# Mutations at the interface between a nanobody and a DUF3024 family protein

The starting design was a 121-residue nanobody (VHH), modelled against a DUF3024 family protein from Comamonadaceae.

Target sequence: MAFSEFEVRRIIKVVAGFVEKRRPPAYVRDQLDLMFSIEGQSVLLRQKRRLMDGEVIERPFAKATWVKTQQVWKLYWQRADLKWHSYEPAAAVSTIEAFCDVVDKDLYRCFWG

Starting design: QVQLQESGGGLVQAGGSLRLSCAASRSDVRIAYANWYRQPPGMQRELVATISTDDSTEYADSVKGRFTISRDRARNTVYLQMNSLKPEDTGVYYCNAVLLFLRSGTYQSYWGQGTQVTVSS

Structure prediction before any mutation:
């Protein structure tokens, strides 16, 4: 199932605002930057970095997946095994704003290190 | 003010080992991304090793298999374990790190003062 155009615009507004708040300053962004993507029913937060050969990669670290039947966002974090794991301290939230807040506060040091 | 404190350099014979350390001086910051550079005598500074936010690592071809970058998050310290050292590894080694300031959520990049590594034949 895909989000409607209106839903996508609202999600983008909220998440882009959060990302801009948390982005490193411009002079750092060649080494480390923050961005997001919307993929199907999921919003992913990504860290961007430059490899030694000049290649730029984006690595996801946080994900929220909308589950329409339950009307919640299920939250995940990527562990050292590079696999998605349910974020047990707050496995589901009702709004995309709440997802951003959970990531921002990072009470268990899962997202920002 | 935040400082990166480097240590572990010195004089060592070829084939020997050294471990460099780079510690952030404040407890309210985290090392998000770190690099080791070296500057051989009369040459430009070159990137040697990188450790990223997810602990993934990269190495220059000249040190692969001999050097290992690692991080102790509890000690807020990044290490460079240098094994099988060669005279061409001689130079000043610099730590460069992007620090996350926990209270503000902001990032800043810092350089250490450098530590001398000399490998004799």

Residues are numbered sequentially along each chain, without an antibody scheme. The binder's CDR2 lay against the target's strands, where its Asp54 and Glu58 formed salt bridges with the target's Arg59 and Arg49, respectively. From CDR1, Tyr33 also rested on that Arg49, while CDR3 met the target's Pro24, Tyr27, Val28, Gln31 and Leu32. All structures and effects on binding described here were computed, not measured. Each mutant was compared with the working design, the best obtained up to that point.

## 1. Tyr59 to tryptophan

With tryptophan in place of Tyr59, the target was predicted to be held about equally tightly. Both rings only grazed the target's Met52, suggesting that extra aromatic surface had little to engage. The binder's Gln108 gained a hydrogen bond to the target's Tyr27, but the starting design was retained.

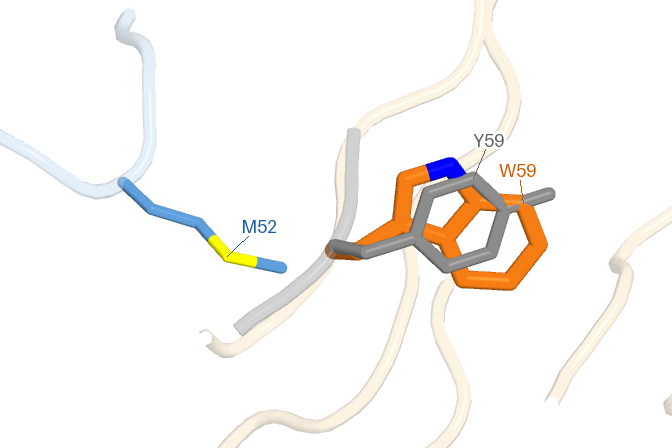
Tryptophan in place of Tyr59 beside the target's Met52, with the old side chain gray, the new one orange and target residues blue. In every panel, a dashed line is a polar contact in that particular model; the text counts only contacts that most of the models share.

## 2. Tyr33 to phenylalanine, Ser109 to glycine

Modelling suggested that, with phenylalanine in place of Tyr33 and glycine in place of Ser109, the binder lost affinity. Tyr33 had hydrogen-bonded to the backbone of the target's Arg50, and Ser109 had lain against the target's Tyr27. No reliable pose emerged, and the missing tyrosine hydroxyl or a more flexible CDR3 could have been responsible.

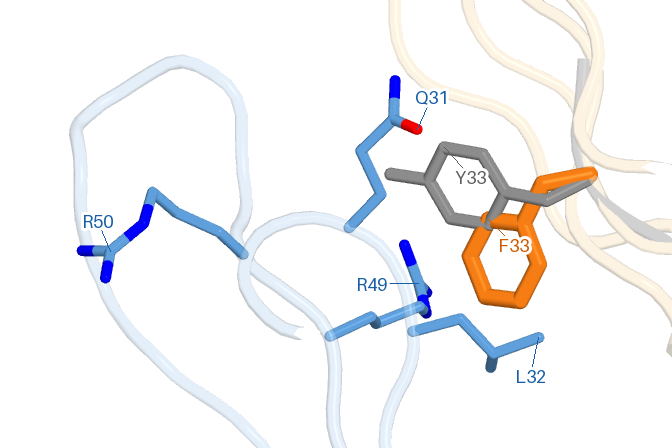
Phenylalanine in place of Tyr33, overlaid on the earlier pose, with the target's Gln31, Leu32, Arg49 and Arg50.

## 3. Tyr33 to glycine

As the predictions had it, glycine in place of Tyr33 was a loss for binding. The mutant could not be placed with confidence. Glycine offered nothing to replace the ring against the target's Arg49, so this side chain appeared to support the interface.

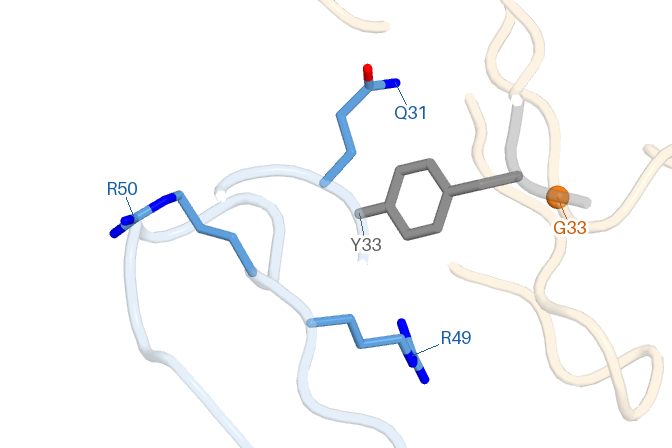
Glycine in place of Tyr33, with the target's Gln31, Arg49 and Arg50.

## 4. Tyr59 to leucine, Gln108 to proline

The mutant with leucine in place of Tyr59 and proline in place of Gln108 was set against the working design, and its predicted binding was inferior. Its pose was uncertain. Tyr59 had only brushed the target's Met52, and Gln108 the target's Tyr27 and Val28, so lost contacts explained little. Proline may have distorted CDR3.

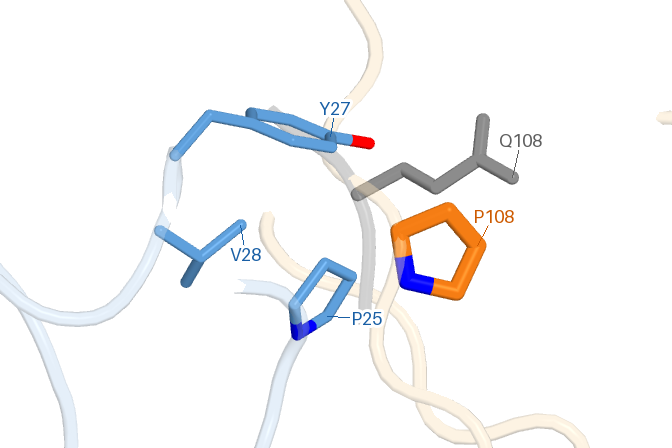
Proline in place of Gln108, with the target's Pro25, Tyr27 and Val28.

## 5. Tyr59 and Ser109 to asparagine

Our calculations indicated that asparagine in place of both Tyr59 and Ser109 disfavored complex formation. No dependable pose was obtained. Ser109 had hydrogen-bonded to the target's Tyr27 through its backbone, which asparagine could also do in principle, so side-chain fit or the change at 59 may have been responsible.

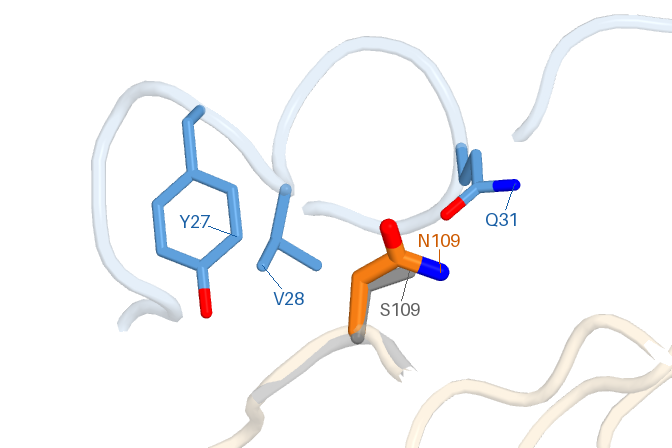
Asparagine in place of Ser109, overlaid on the earlier pose, with the target's Tyr27, Val28 and Gln31.

## 6. Val98 to isoleucine

Carrying isoleucine in place of Val98, the nanobody was predicted to bind much like the working design. The longer CDR3 side chain reached beyond the target's Val28 to Gln31 and Leu32, but the binder's Asn96 lost its hydrogen bond to that Gln31. These and other shifts apparently balanced, and the mutation was not kept.

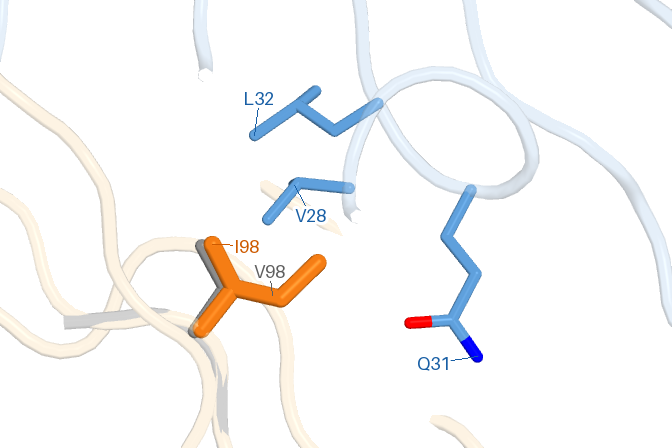
Isoleucine in place of Val98, with the target's Val28, Gln31 and Leu32.

## 7. Tyr107 to serine, Ser109 to aspartate

With serine in place of Tyr107 and aspartate in place of Ser109, the target was expected to be held more weakly. The binding mode was unresolved. Serine was probably too small to cover the target's Pro24 and Leu32 as the ring had, although a new charge near the target's Tyr27 may also have mattered.

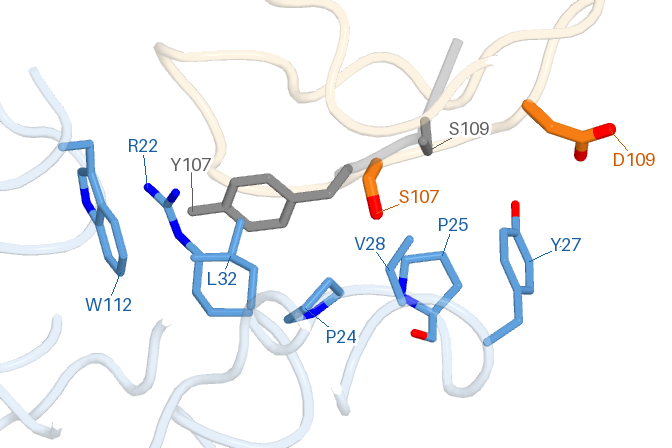
Serine and aspartate in place of Tyr107 and Ser109, with target residues including Pro24, Tyr27 and Leu32.

## 8. Tyr59 to leucine, Ser109 to histidine

Modelling suggested that, with leucine in place of Tyr59 and histidine in place of Ser109, affinity fell. No convincing pose was found. Histidine may have crowded the target's Tyr27, but the leucine had also been present in mutant 4 and could not be excluded as the cause.

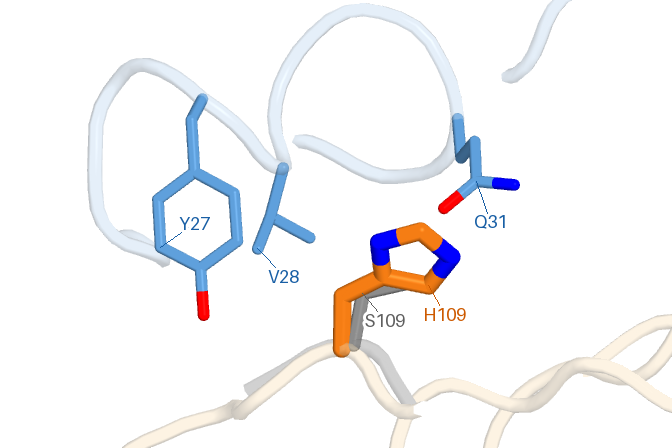
Histidine in place of Ser109, overlaid on the earlier pose, with the target's Tyr27, Val28 and Gln31.

## 9. Glu58 to valine, Ser109 to threonine

Taken together, valine in place of Glu58 and threonine in place of Ser109 were a predicted loss for binding, and the pose was uncertain. Glu58 had paired with the target's Arg49 and lain against Leu51 and Met52. Valine could not preserve the salt bridge, a plausible cost that was not separated from threonine's effect. The starting design remained the working design.

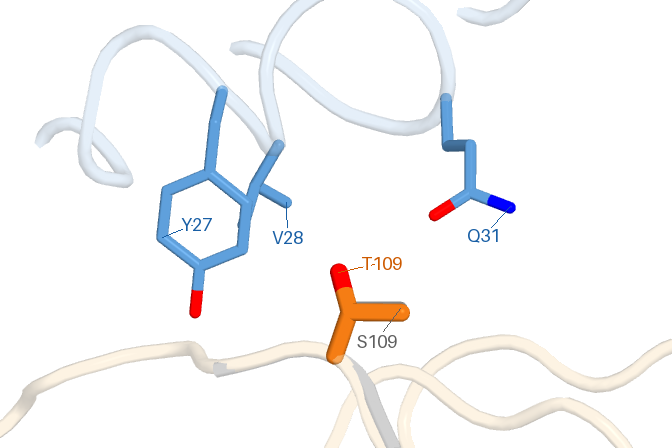
Threonine in place of Ser109, overlaid on the earlier pose, with the target's Tyr27, Val28 and Gln31.

## 10. Asp54 to isoleucine, Tyr107 to phenylalanine

The mutant with isoleucine in place of Asp54 and phenylalanine in place of Tyr107 was compared with the working design, and its predicted binding was far superior. Ile54 gave up the salt bridge to the target's Arg59 but still lay against that residue and reached the target's Ala80. Phe107 kept the contacts with the target's Pro24 and Leu32 and added Trp112.

Elsewhere, the binder's Arg30 gained a salt bridge and a hydrogen bond to the target's Asp106, while its Ser52 and Ser56 lost hydrogen bonds to the target's Arg49. Burying more nonpolar surface probably helped, though neither mutation could be credited alone. Both entered the working design.

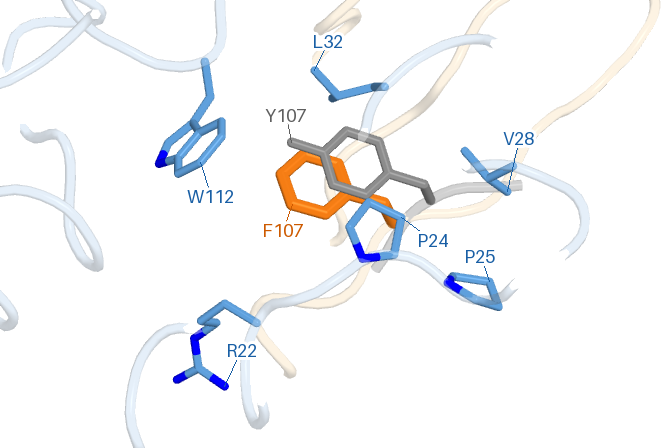
Phenylalanine in place of Tyr107, with target residues including Pro24, Leu32 and Trp112.

## 11. Tyr33 to lysine

Our calculations indicated that lysine in place of Tyr33 strongly disfavored complex formation. No trustworthy pose resulted. Lysine removed the ring that had rested on the target's Arg49 and probably brought a repelling positive charge close to it.

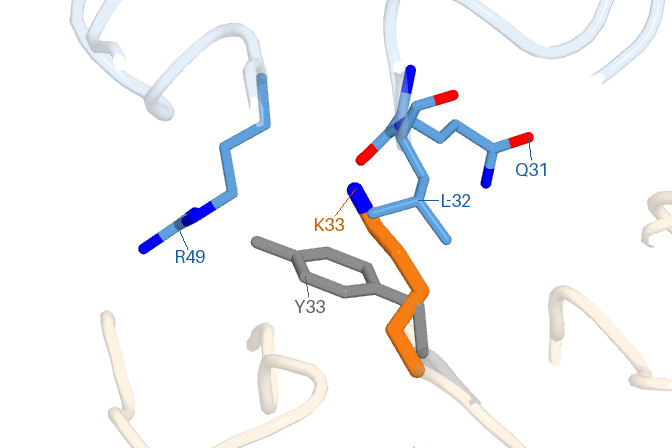
Lysine in place of Tyr33, overlaid on the earlier pose, with the target's Gln31, Leu32 and Arg49.

## 12. Ile31 to aspartate

Carrying aspartate in place of Ile31, the nanobody was predicted to be a much weaker binder, and its placement was unclear. The light contact of Ile31 with the target's Trp112 and Gly113 hardly explained this. A charge may have been costly to bury there, or may have unsettled CDR1.

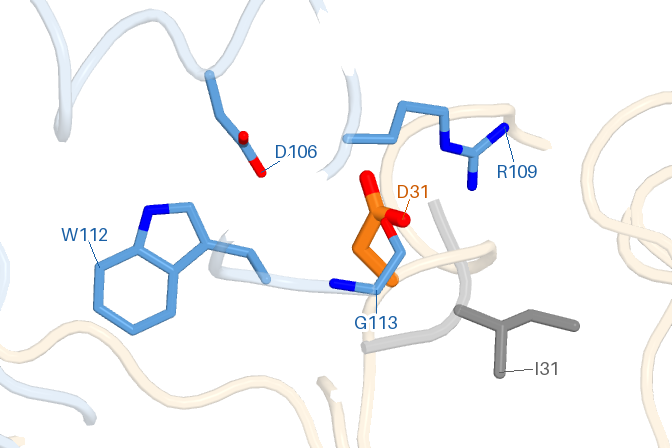
Aspartate in place of Ile31, overlaid on the earlier pose, with the target's Asp106, Arg109, Trp112 and Gly113.

## 13. Ser52 to proline

With proline in place of Ser52, the target was predicted to be held more tightly. The serine by then only skimmed the target's Arg49, whereas proline sat against it. The binder's Ile54 gained contacts with the target's Gln47, Phe61 and Phe111, although its Thr53 lost packing against that Gln47 and its Ser109 a hydrogen bond to the target's Gln31. Proline may have fixed CDR2 in a shape that seated Ile54 more deeply, and it was carried forward.

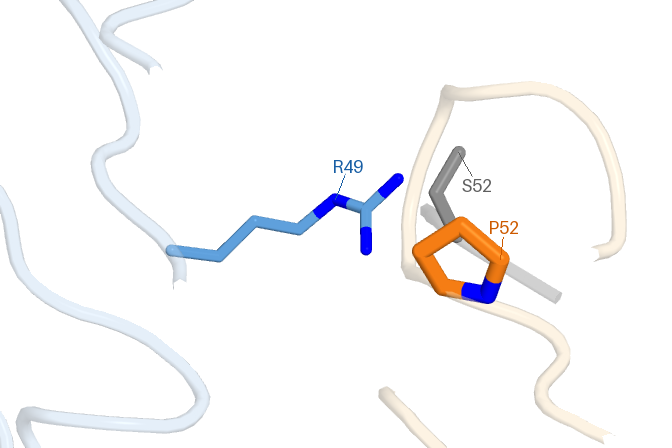
Proline in place of Ser52, with the target's Arg49.

## 14. Ile31 to leucine, Tyr33 to aspartate

Modelling suggested that, with leucine in place of Ile31 and aspartate in place of Tyr33, the binder lost much affinity. Leu31 remained peripheral. Asp33 formed a salt bridge with the target's Arg49, replacing tyrosine's hydrogen bond to it and packing against both Arg49 and Gln31. The binder's Thr53 and Ile54 also lost contact with the target's Leu32 and Phe111, respectively. Charge pairing seemed a poor substitute for the ring, though leucine may have contributed.

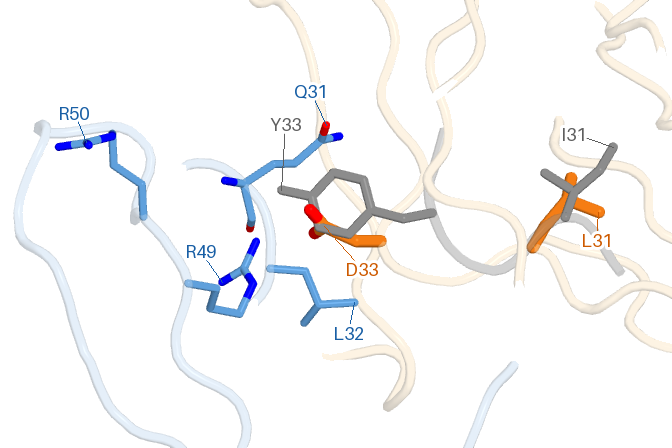
Aspartate in place of Tyr33 and leucine in place of Ile31, with the target's Gln31, Leu32, Arg49 and Arg50.

## 15. Arg30 to aspartate, Thr53 to alanine

On the computed evidence, aspartate in place of Arg30 with alanine in place of Thr53 was a large loss for binding. The pose was unreliable. Charge reversal would have replaced the salt bridge to the target's Asp106 with repulsion, while alanine lacked the hydroxyl with which threonine could bond to the target's Gln47. Either might have sufficed.

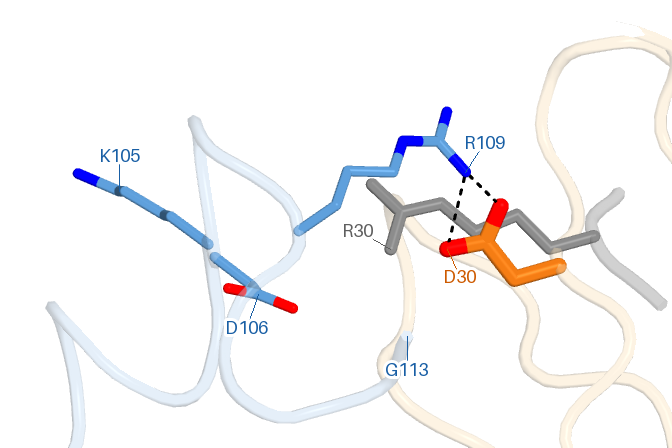
Aspartate in place of Arg30, with the target's Lys105, Asp106, Arg109 and Gly113.

## 16. Val98 to phenylalanine

The mutant with phenylalanine in place of Val98 was set against the working design, and its predicted binding was far inferior. No pose could be assigned confidently. Since isoleucine had been tolerated earlier, the space beside the target's Val28 and Gln31 probably admitted one extra carbon but not a ring.

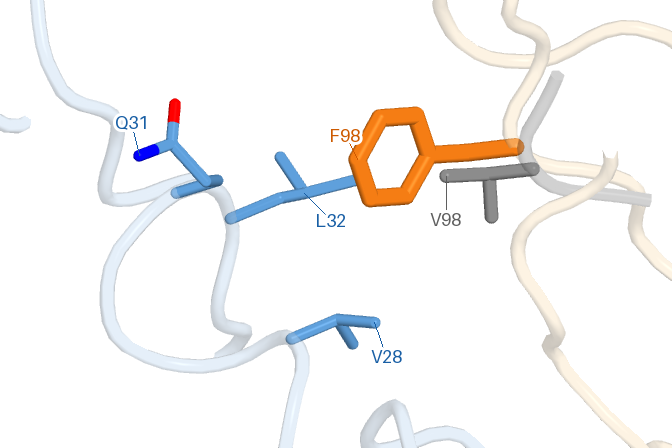
Phenylalanine in place of Val98, with the target's Val28, Gln31 and Leu32.

## 17. Ser104 to aspartate

Our calculations indicated that aspartate in place of Ser104 was roughly neutral toward complex formation. Serine had made no persistent target contact. Aspartate hydrogen-bonded to the target's Arg22 only through its backbone, so its charge apparently added little, and it was not adopted.

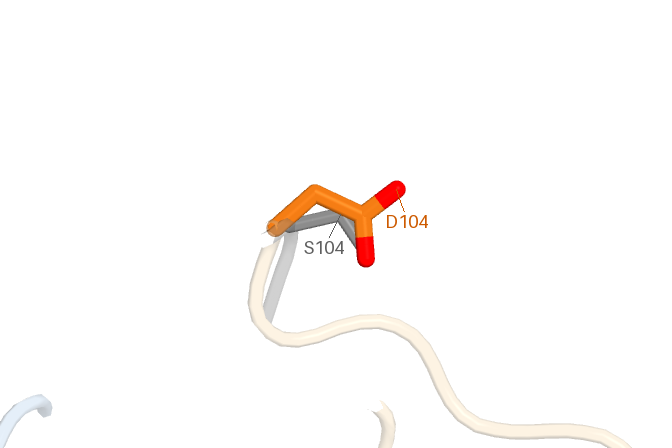
Aspartate in place of Ser104, with no target residue near enough to be drawn.

## 18. Ile31 to valine

Carrying valine in place of Ile31, the nanobody was expected to bind about as well as the working design. Both side chains merely brushed the target's Gly113, and valine's similar branched, nonpolar character probably explained the tolerance. Isoleucine was retained.

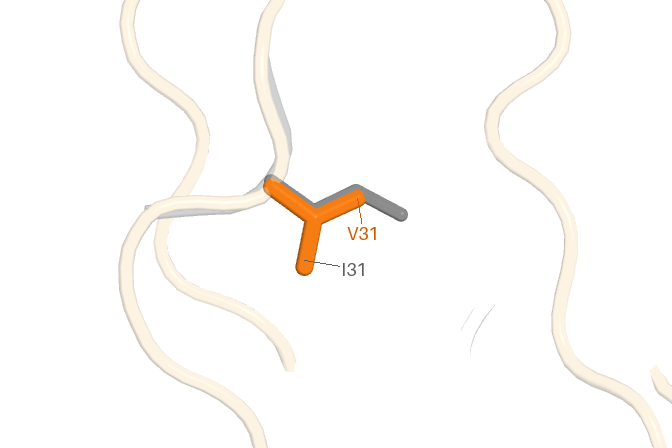
Valine in place of Ile31, with no target residue near enough to be drawn.

## 19. Tyr59 and Phe107 to arginine

With arginine in place of both Tyr59 and Phe107, the target was predicted to be held far more weakly. The complex had no well-defined pose. Phe107 had covered the target's Pro24, Leu32 and Trp112, a nonpolar patch likely to suit a charge poorly, although the mutation at 59 could have shared the blame.

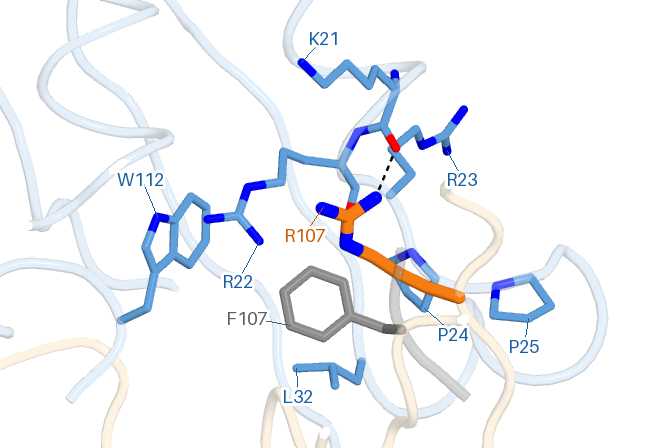
Arginine in place of Phe107, with target residues including Arg22, Pro24, Leu32 and Trp112.

## The final design and what the target favored

The best design was mutant 13, which differed from the start by Pro52, Ile54 and Phe107. Its interface was modelled with confidence, and its predicted binding was far better than that of the starting design.

Final design: QVQLQESGGGLVQAGGSLRLSCAASRSDVRIAYANWYRQPPGMQRELVATIPTIDSTEYADSVKGRFTISRDRARNTVYLQMNSLKPEDTGVYYCNAVLLFLRSGTFQSYWGQGTQVTVSS

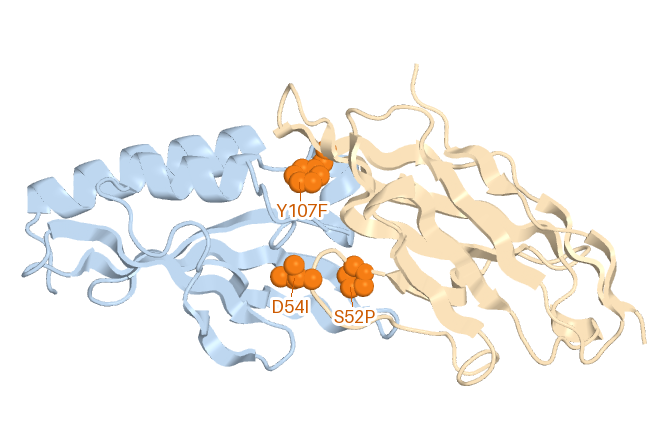
The final complex, with the target pale blue, the binder pale orange and the side chains that differ from the start as orange spheres.

The predictions favored nonpolar side chains at two sites on the binder: isoleucine at 54, against the target's Arg59, Phe61 and Phe111, and phenylalanine at 107, over the target's Pro24, Leu32 and Trp112. Proline at 52 appeared to support the first. Position 33 favored tyrosine against the target's Arg49, and 98 a modest branched residue against the target's Val28.

Polar contacts surrounded these sites. The binder's Asp55 and Glu58 paired with the target's Arg49, its Arg30 with the target's Asp106, its Thr53 with the target's Gln47, and its Ser109 with the target's Tyr27. None of these binder residues was mutated alone, although every mutant that changed Ser109 fared worse.

The predictions argued against replacing Tyr33, placing a ring at 98 or an acid at 31 and, less certainly, putting a small or charged residue at 107. Overall, they favored close nonpolar packing with the surrounding charge pairs preserved, and an added salt bridge did not assure improvement.